# Side-chain swaps in a minibinder for a nicotinamidase-related amidase

The target was a nicotinamidase-related amidase from Actinomycetes.

Target sequence: MSFTLDPARTAVLVIGLQNDNVADDGASGGTAALVHAREVGVVANAARIADAARQTGVPVIHVHFVVDPETGGAGTNIPLFEAITTHRTVERDTYGAAPVTGAEPVTGDLRVERSRMSAFHDTALDTILRCAGKTHLVLTGVHTNHAVGTTARDAADLGYTPLVVSDATASTTADAHAADLLYGFADIAPVIETNAVLAALDQGDLKEEAR

Starting binder: RRTIAEQVDFKRQSPSPYDQLAQGLAWLLNHRQSRERVDEALEVLEAFLAQHDFSPADRERHRARLEELQERVRRYG

Structure prediction before any mutation:
Amino acid sequence: MSFTLDPARTAVLVIGLQNDNVADDGASGGTAALVHAREVGVVANAARIADAARQTGVPVIHVHFVVDPETGGAGTNIPLFEAITTHRTVERDTYGAAPVTGAEPVTGDLRVERSRMSAFHDTALDTILRCAGKTHLVLTGVHTNHAVGTTARDAADLGYTPLVVSDATASTTADAHAADLLYGFADIAPVIETNAVLAALDQGDLKEEAR
Amino acid sequence: RRTIAEQVDFKRQSPSPYDQLAQGLAWLLNHRQSRERVDEALEVLEAFLAQHDFSPADRERHRARLEELQERVRRYG
Repeated sequence: MSFTLDPARTAVLVIGLQNDNVADDGASGGTAALVHAREVGVVANAARIADAARQTGVPVIHVHFVVDPETGGAGTNIPLFEAITTHRTVERDTYGAAPVTGAEPVTGDLRVERSRMSAFHDTALDTILRCAGKTHLVLTGVHTNHAVGTTARDAADLGYTPLVVSDATASTTADAHAADLLYGFADIAPVIETNAVLAALDQGDLKEEAR
Repeated sequence: RRTIAEQVDFKRQSPSPYDQLAQGLAWLLNHRQSRERVDEALEVLEAFLAQHDFSPADRERHRARLEELQERVRRYG
């Protein structure tokens, strides 16, 4: 598989790689979501992509979900946010909200804090990307059917080209992930693999052959 | 469980993205982006501070950070 990736117009998003989502001792311990994230190798593959992006002047933007009870928390308007609120998941200044080992931001990376599913909702992400001349967003992290999927659809609505990295994203189950890759994103976001992204970043430009 | 009114108030109290915009400008400066992009990002940051409500304490902190970034942009070549 090959695709075109212009470093001057590309940004890498690292979504939700925080301990409560992807660490054994976080809130997702023992869940199908964590099993899927480990089977995919999502943390390692996202870290490989971020490293390659840094080496080529492509911005790495960490999108962290942070619940702050002092500013109203996550709310309870849907089952997802109700569970987060009830279990006090990803609260500010907790281990659960901290980046997972292996996917820590480094000096020069950008951080966007979100309080809803989309990386764009009530954040500076759109403005940051426009000022930096970015049009293509390489999406990594978790979860395909939640923050990743919502961000991909918002990116499409805002005029970006979202690219979902199949082996650097993970979902609440393997089946949910496969359904989004095959059907949910079919006409919205090209699906690519980590090694194709790495090859494109190393060479600066490759042609895409897949959807 | 929160009421509908509390849920609406929650959304209105979400943190301002000012610090995120400031990071974006710093990134442009650190990665030697074009003067045009740096100037545009600074204008956005200035406009955001002028057009949004902050607590007096937050406004003072944001102004201090803006002054630092303005100096970096003045020296940007």

All structures and binding outcomes here were predicted by computation, and none was measured.

## P15T/Q20W

With P15T/Q20W, predicted binding came out far weaker than for the starting design. In the binder's first helix, Pro15 had rested on target Thr71, while Gln20 had touched target Val112 and Ala124 and hydrogen-bonded to the Ala124 backbone. The variant could not be placed reliably. Tryptophan may have been too bulky, but either swap could have been responsible.

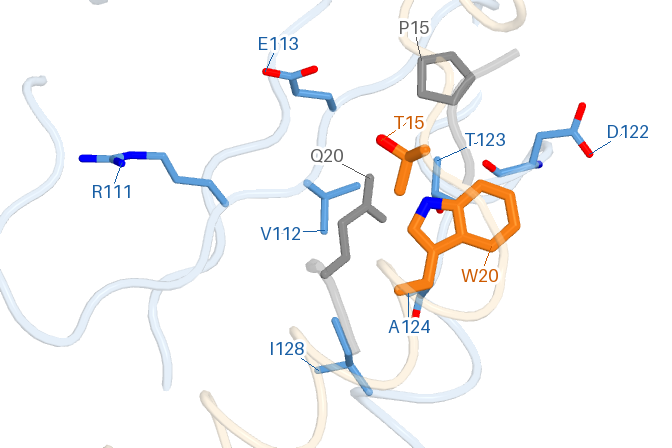
P15T/Q20W overlaid on the earlier pose near target Val112, Glu113 and Ala124, with old side chains gray, new ones orange and target residues blue. The close-ups each come from a single predicted structure, whose polar contacts are dashed; some don't hold up in repeat predictions, and the text doesn't count them.

## Q20H/L28M

Once Q20H/L28M was in the sequence, expected affinity was much lower. Histidine put a rigid ring in place of Gln20, and flexible methionine replaced Leu28, which had lain against target Cys131 and Ala132. No dependable pose emerged, and the two effects could not be separated.

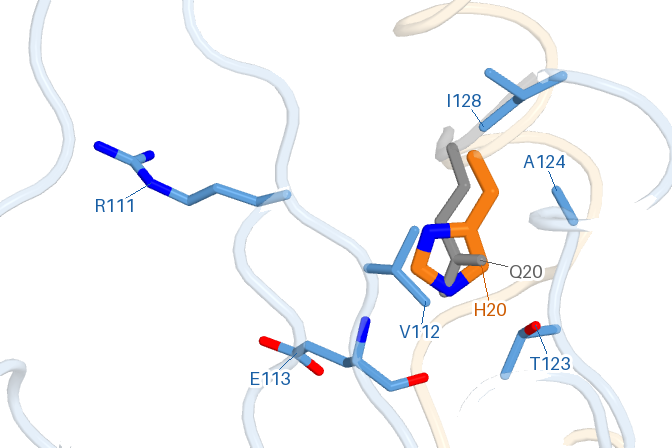
Q20H superimposed on the earlier pose, beside target Val112 and Ala124.

## L28R

L28R left predicted affinity sharply diminished. The binding mode became uncertain, plausibly because a long, charged arginine was a poor match for the nonpolar Cys131 and Ala132 side chains at the end of a target helix.

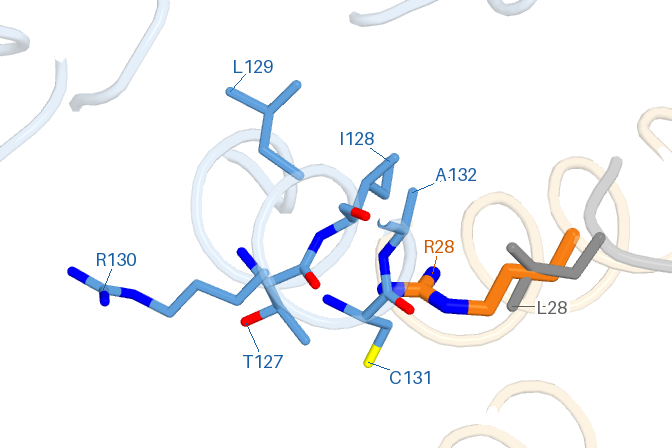
L28R overlaid on the earlier pose, near target Cys131 and Ala132.

## Q20S

Q20S greatly stabilized the modelled complex, and this variant became the best design so far. Serine gave up glutamine's contacts with target Val112 and Ala124 and hydrogen-bonded to the backbone of Arg111, in a target strand. Binder Gln23 also gained contact with target Leu110. A short polar side chain may have let the helix settle better against that strand.

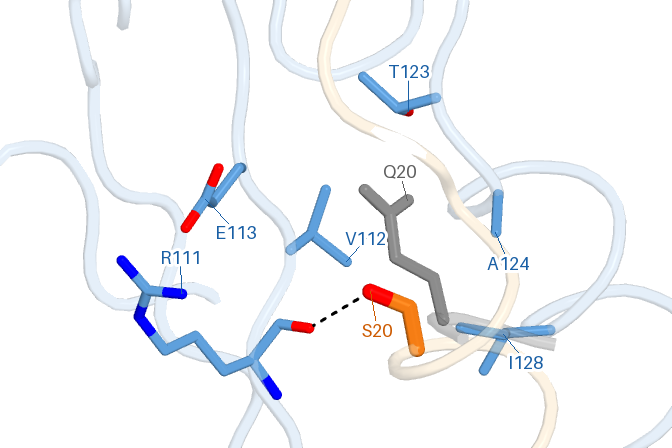
Q20S with target Arg111, Val112 and Ala124.

## Q13L/L21S

With Q13L/L21S, computed binding came out far weaker than for the Q20S design. Binder Gln13, in the loop before the first helix, had touched target Thr71, and Leu21 had covered target Ala124 and Thr127. The swaps made the first site greasy and the second small and polar, and left no trustworthy pose.

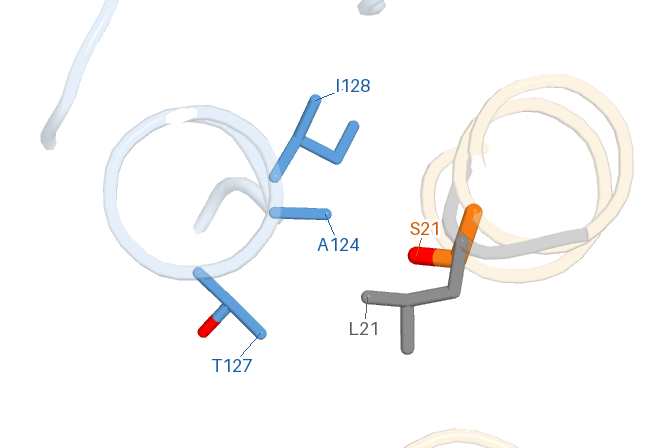
L21S set onto the earlier pose, facing target Ala124, Thr127 and Ile128.

## L21S

Once L21S alone was added to the Q20S design, predicted affinity was again much lower. The binder had no well-defined placement, suggesting that in this background it relied on leucine's nonpolar contact with target Ala124 and Thr127.

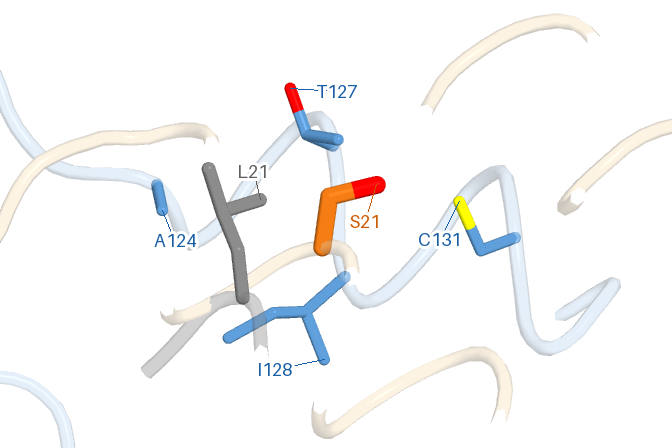
L21S near target Ala124, Thr127 and Ile128.

## P17A/L21S

P17A/L21S improved predicted affinity over the Q20S design, and both swaps were carried forward in the best design so far. Binder Pro17 had touched target Ala124, whereas Ala17 met both Thr123 and Ala124. Ser21 only grazed the target helix. The pose shifted, bringing binder Ile4 against target Thr127, Arg130 and Cys131, while binder Pro15, Glu40 and Val44 lost contacts with target Glu113, Cys131 and Thr127, respectively.

Since L21S alone had fared badly, its effect depended on position 17. Two small residues one turn apart may together have allowed the new seating.

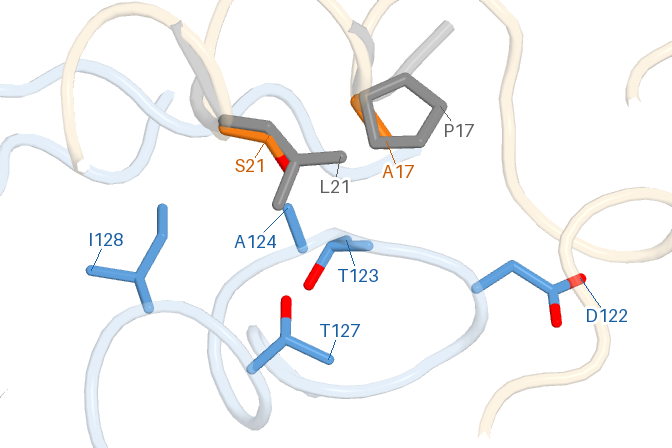
P17A/L21S with target Thr123, Ala124, Thr127 and Ile128.

## A17V

A17V strongly destabilized the modelled complex. Valine still touched target Thr123 and Ala124, and binder Val44 regained Thr127. However, binder Ser14 lost its backbone hydrogen bond with target Asp122, and Ser16 lost contact with target Glu113. The branched side chain probably held this end of the helix away from the surface.

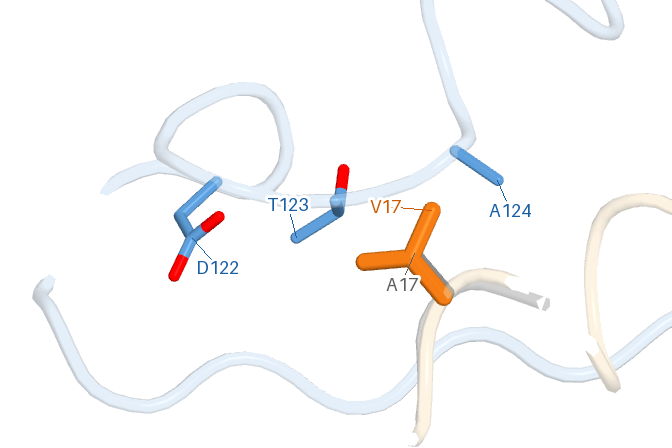
A17V beside target Asp122, Thr123 and Ala124.

## L28H

With L28H, expected binding came out far weaker than for the best design so far. Binder Leu28 had rested on target Ala132, and histidine yielded no reliable pose. Like arginine earlier, it brought polar groups to a spot that seemed to prefer a hydrocarbon.

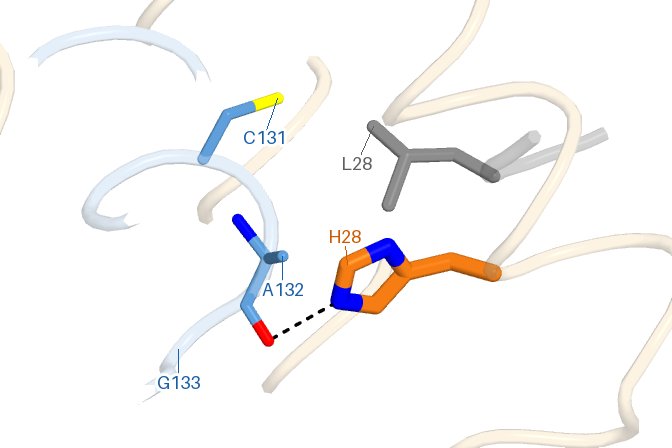
L28H near target Cys131, Ala132 and Gly133.

## S20Q/S21L

Once S20Q/S21L was in the sequence, leaving Ala17 as the only difference from the start, predicted affinity was much lower. Gln20 traded serine's bond to target Arg111 for backbone hydrogen bonds to Glu113 and Ala124, and touched Val112 and Ala124. Leu21 again covered Ala124 and Thr127.

Elsewhere, binder Ile4 lost target Thr127, and Gln13 lost both its contact with Asp122 and its hydrogen bond to the Thr123 backbone. The larger pair apparently made local contacts at the expense of those in the binder's loop.

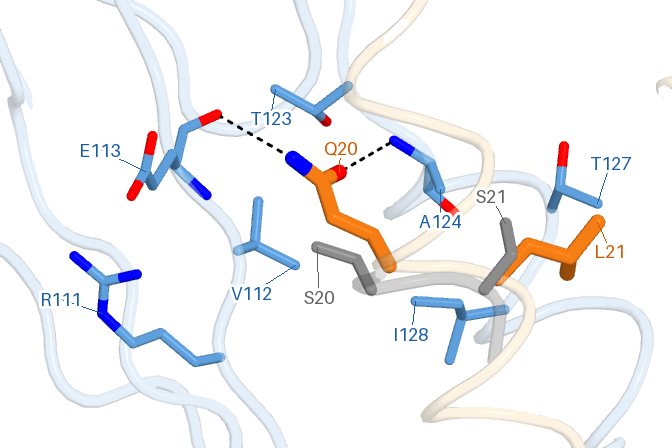
S20Q/S21L among target Arg111, Val112, Glu113, Ala124 and Thr127.

## Q23I/W27Y

Q23I/W27Y markedly diminished computed affinity. Binder Gln23 had touched target Leu110 and hydrogen-bonded to the Arg111 backbone, a bond that isoleucine's side chain cannot make. Trp27 had spanned target Pro59, Leu110 and Lys134. With both replaced, the pose was uncertain, and so was each swap's share of the loss.

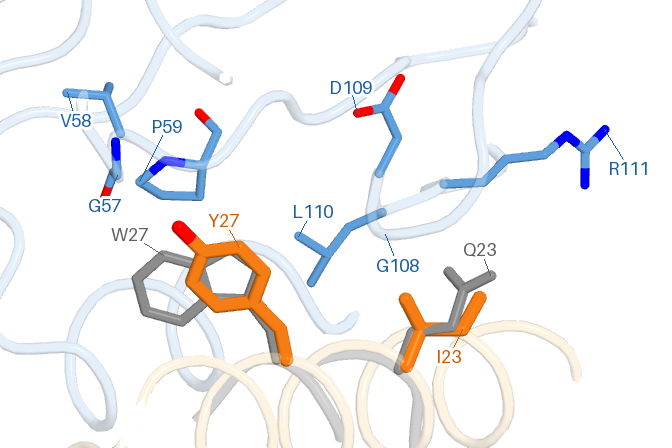
Q23I/W27Y overlaid on the earlier pose, by target Pro59, Leu110 and Arg111.

## Q13R

Q13R severely destabilized the predicted complex. Binder Gln13 had lain against target Asp122 and hydrogen-bonded to the Thr123 backbone. Although arginine might have paired with the aspartate, no convincing pose formed. The length and geometry of glutamine's neutral amide may have mattered more than an opposite charge.

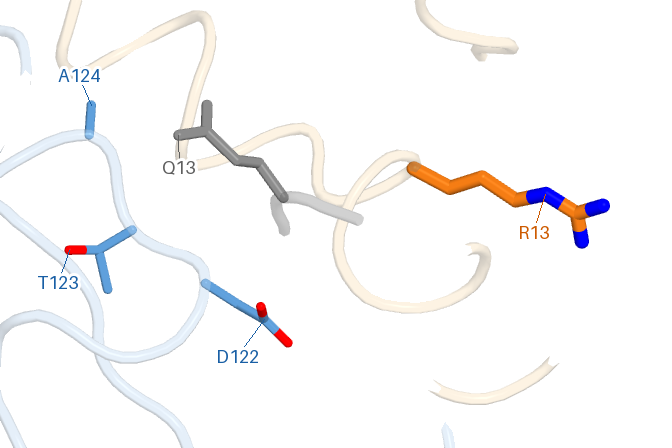
Q13R superimposed on the earlier pose, near target Asp122, Thr123 and Ala124.

## Q33R

With Q33R, modelled binding came out far weaker than for the best design so far, and the binder's placement was doubtful. Gln33, in the loop between the binder's helices, had only brushed target Ala132, so its contacts did not explain a loss this large.

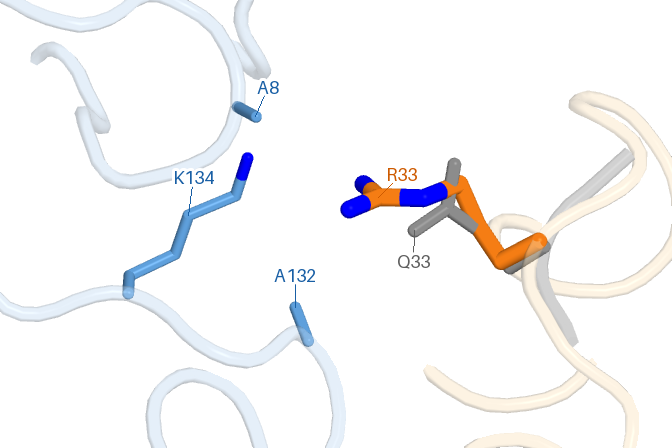
Q33R with target Ala8, Ala132 and Lys134.

## I4L/Q23R

Once I4L/Q23R was in the sequence, expected affinity was much lower. Leucine moved the branch point of binder Ile4, which had fitted against target Thr127, Arg130 and Cys131. Arginine replaced the Gln23 amide that had bonded to the target's Arg111 backbone. Without a credible pose, neither swap could be singled out.

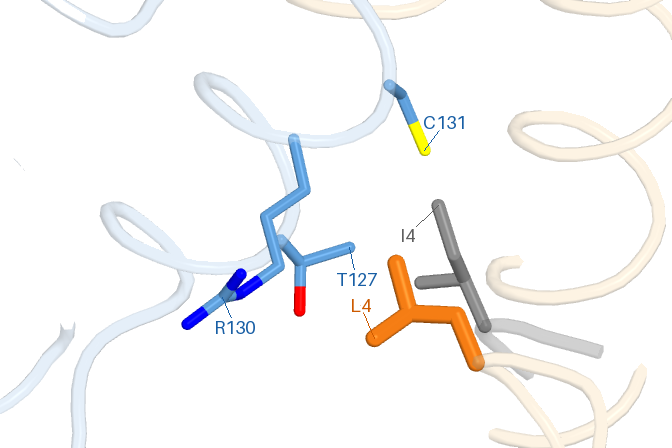
I4L next to target Thr127, Arg130 and Cys131.

## I4L/Q7L

I4L/Q7L left predicted affinity greatly diminished. Binder Leu4 kept target Thr127 but exchanged Arg130 and Cys131 for Ile128. Binder Gln7 had hydrogen-bonded to Arg130, whereas Leu7 lay against target Leu110. The new nonpolar contacts apparently did not make up for the loop's lost hold on Arg130.

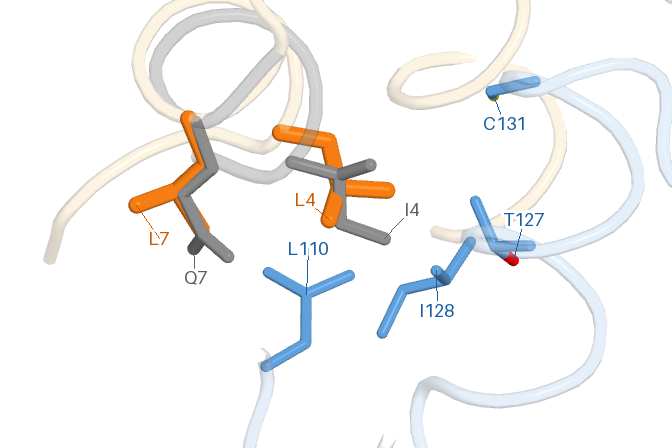
I4L/Q7L with the old binder laid onto the new pose, near target Leu110, Thr127, Ile128 and Cys131.

## I4V/S14R

I4V/S14R destabilized the modelled complex, though less severely than the preceding swaps. Binder Val4 retained the same target partners as isoleucine. Arg14 kept the backbone hydrogen bond with target Asp122 and added contact with Ser115, but brought its positive charge close to target Arg92. Repulsion there, valine's smaller surface, or both could have accounted for the decline.

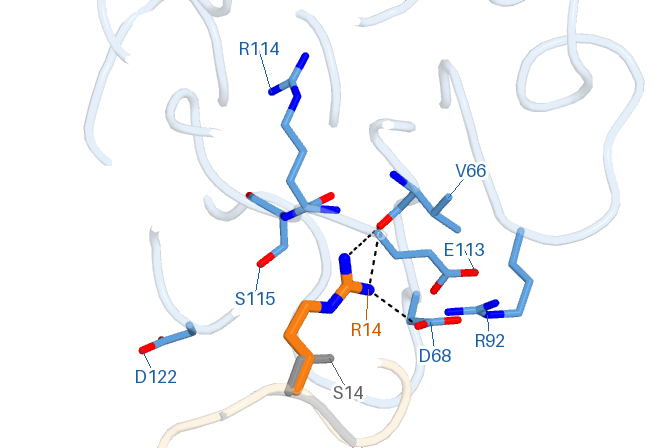
S14R near target Arg92, Ser115 and Asp122.

## W27Y

With W27Y alone, computed binding came out far weaker than for the best design so far, and no reliable pose was found. Tyrosine kept an aromatic ring, but probably could not cover target Pro59, Leu110 and Lys134 as tryptophan's broader double ring had.

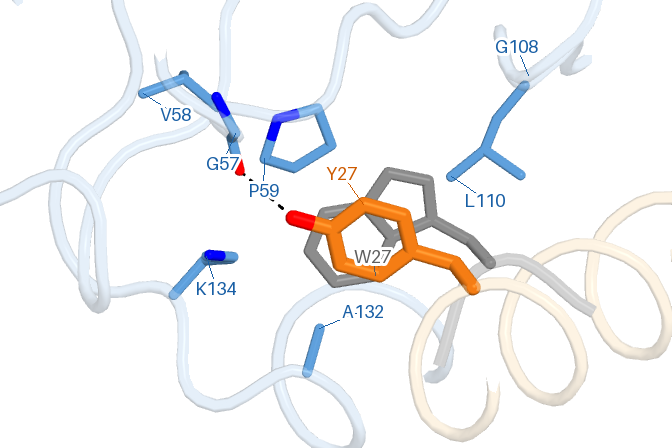
W27Y with target Pro59, Leu110 and Lys134.

## I4A/Q23K

Once I4A/Q23K was in the sequence, predicted affinity was much lower and the pose unresolved. Alanine removed most of the binder side chain that had met target Thr127, Arg130 and Cys131, while lysine replaced the amide bonded to the Arg111 backbone. Either change might have been enough.

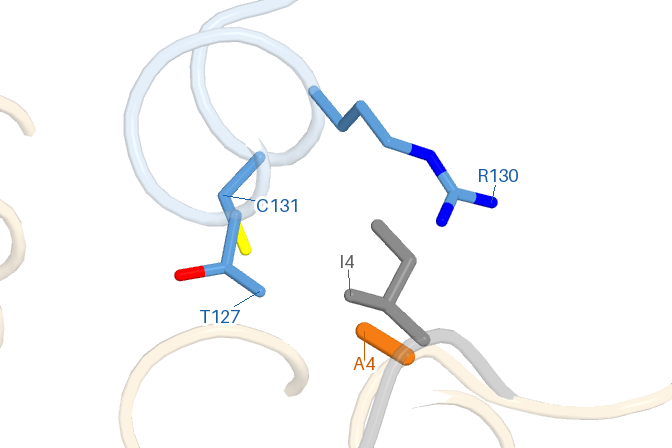
I4A overlaid on the earlier pose, by target Thr127, Arg130 and Cys131.

## The final design

The best design overall carried P17A/Q20S/L21S. It had a confidently modelled interface and was predicted to bind far more strongly than the starting design.

Final binder: RRTIAEQVDFKRQSPSAYDSSAQGLAWLLNHRQSRERVDEALEVLEAFLAQHDFSPADRERHRARLEELQERVRRYG

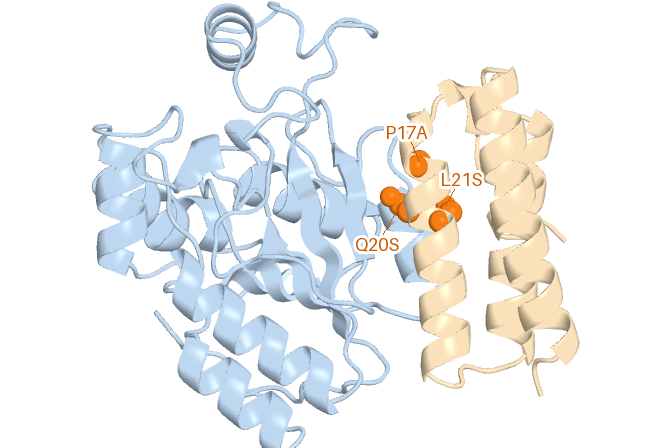
The whole final complex, with the target pale blue, the binder pale orange and the side chains that differ from the start as orange spheres.

## What this target wants from a binder

The predictions favored small side chains where the binder's first helix met the target: serine at 20, bonded to the Arg111 backbone, and alanine at 17, against Thr123 and Ala124. Serine at 21 was favored only alongside Ala17. Farther along, they favored Trp27 across target Pro59, Leu110 and Lys134, and nonpolar Leu28 on Ala132. Gln23 supplied another bond to the Arg111 backbone, although it was never swapped alone.

In the binder's leading loop, the favored arrangement had Ile4 against target Thr127, Arg130 and Cys131, Gln7 bonded to Arg130, Gln13 bonded to the Thr123 backbone, and the Ser14 backbone paired with Asp122. Of these, only position 13 was tested by itself. Arg37 and Ala41, in the second helix, met target Cys131, with Arg37 also bonding to the Ala132 backbone, but neither was varied.

The predictions argued against valine at 17, a return to larger residues at 20 and 21, a smaller ring at 27, histidine at 28, and arginine at 13, 28 or 33. More tentatively, they also disfavored a positive charge at 14, near target Arg92.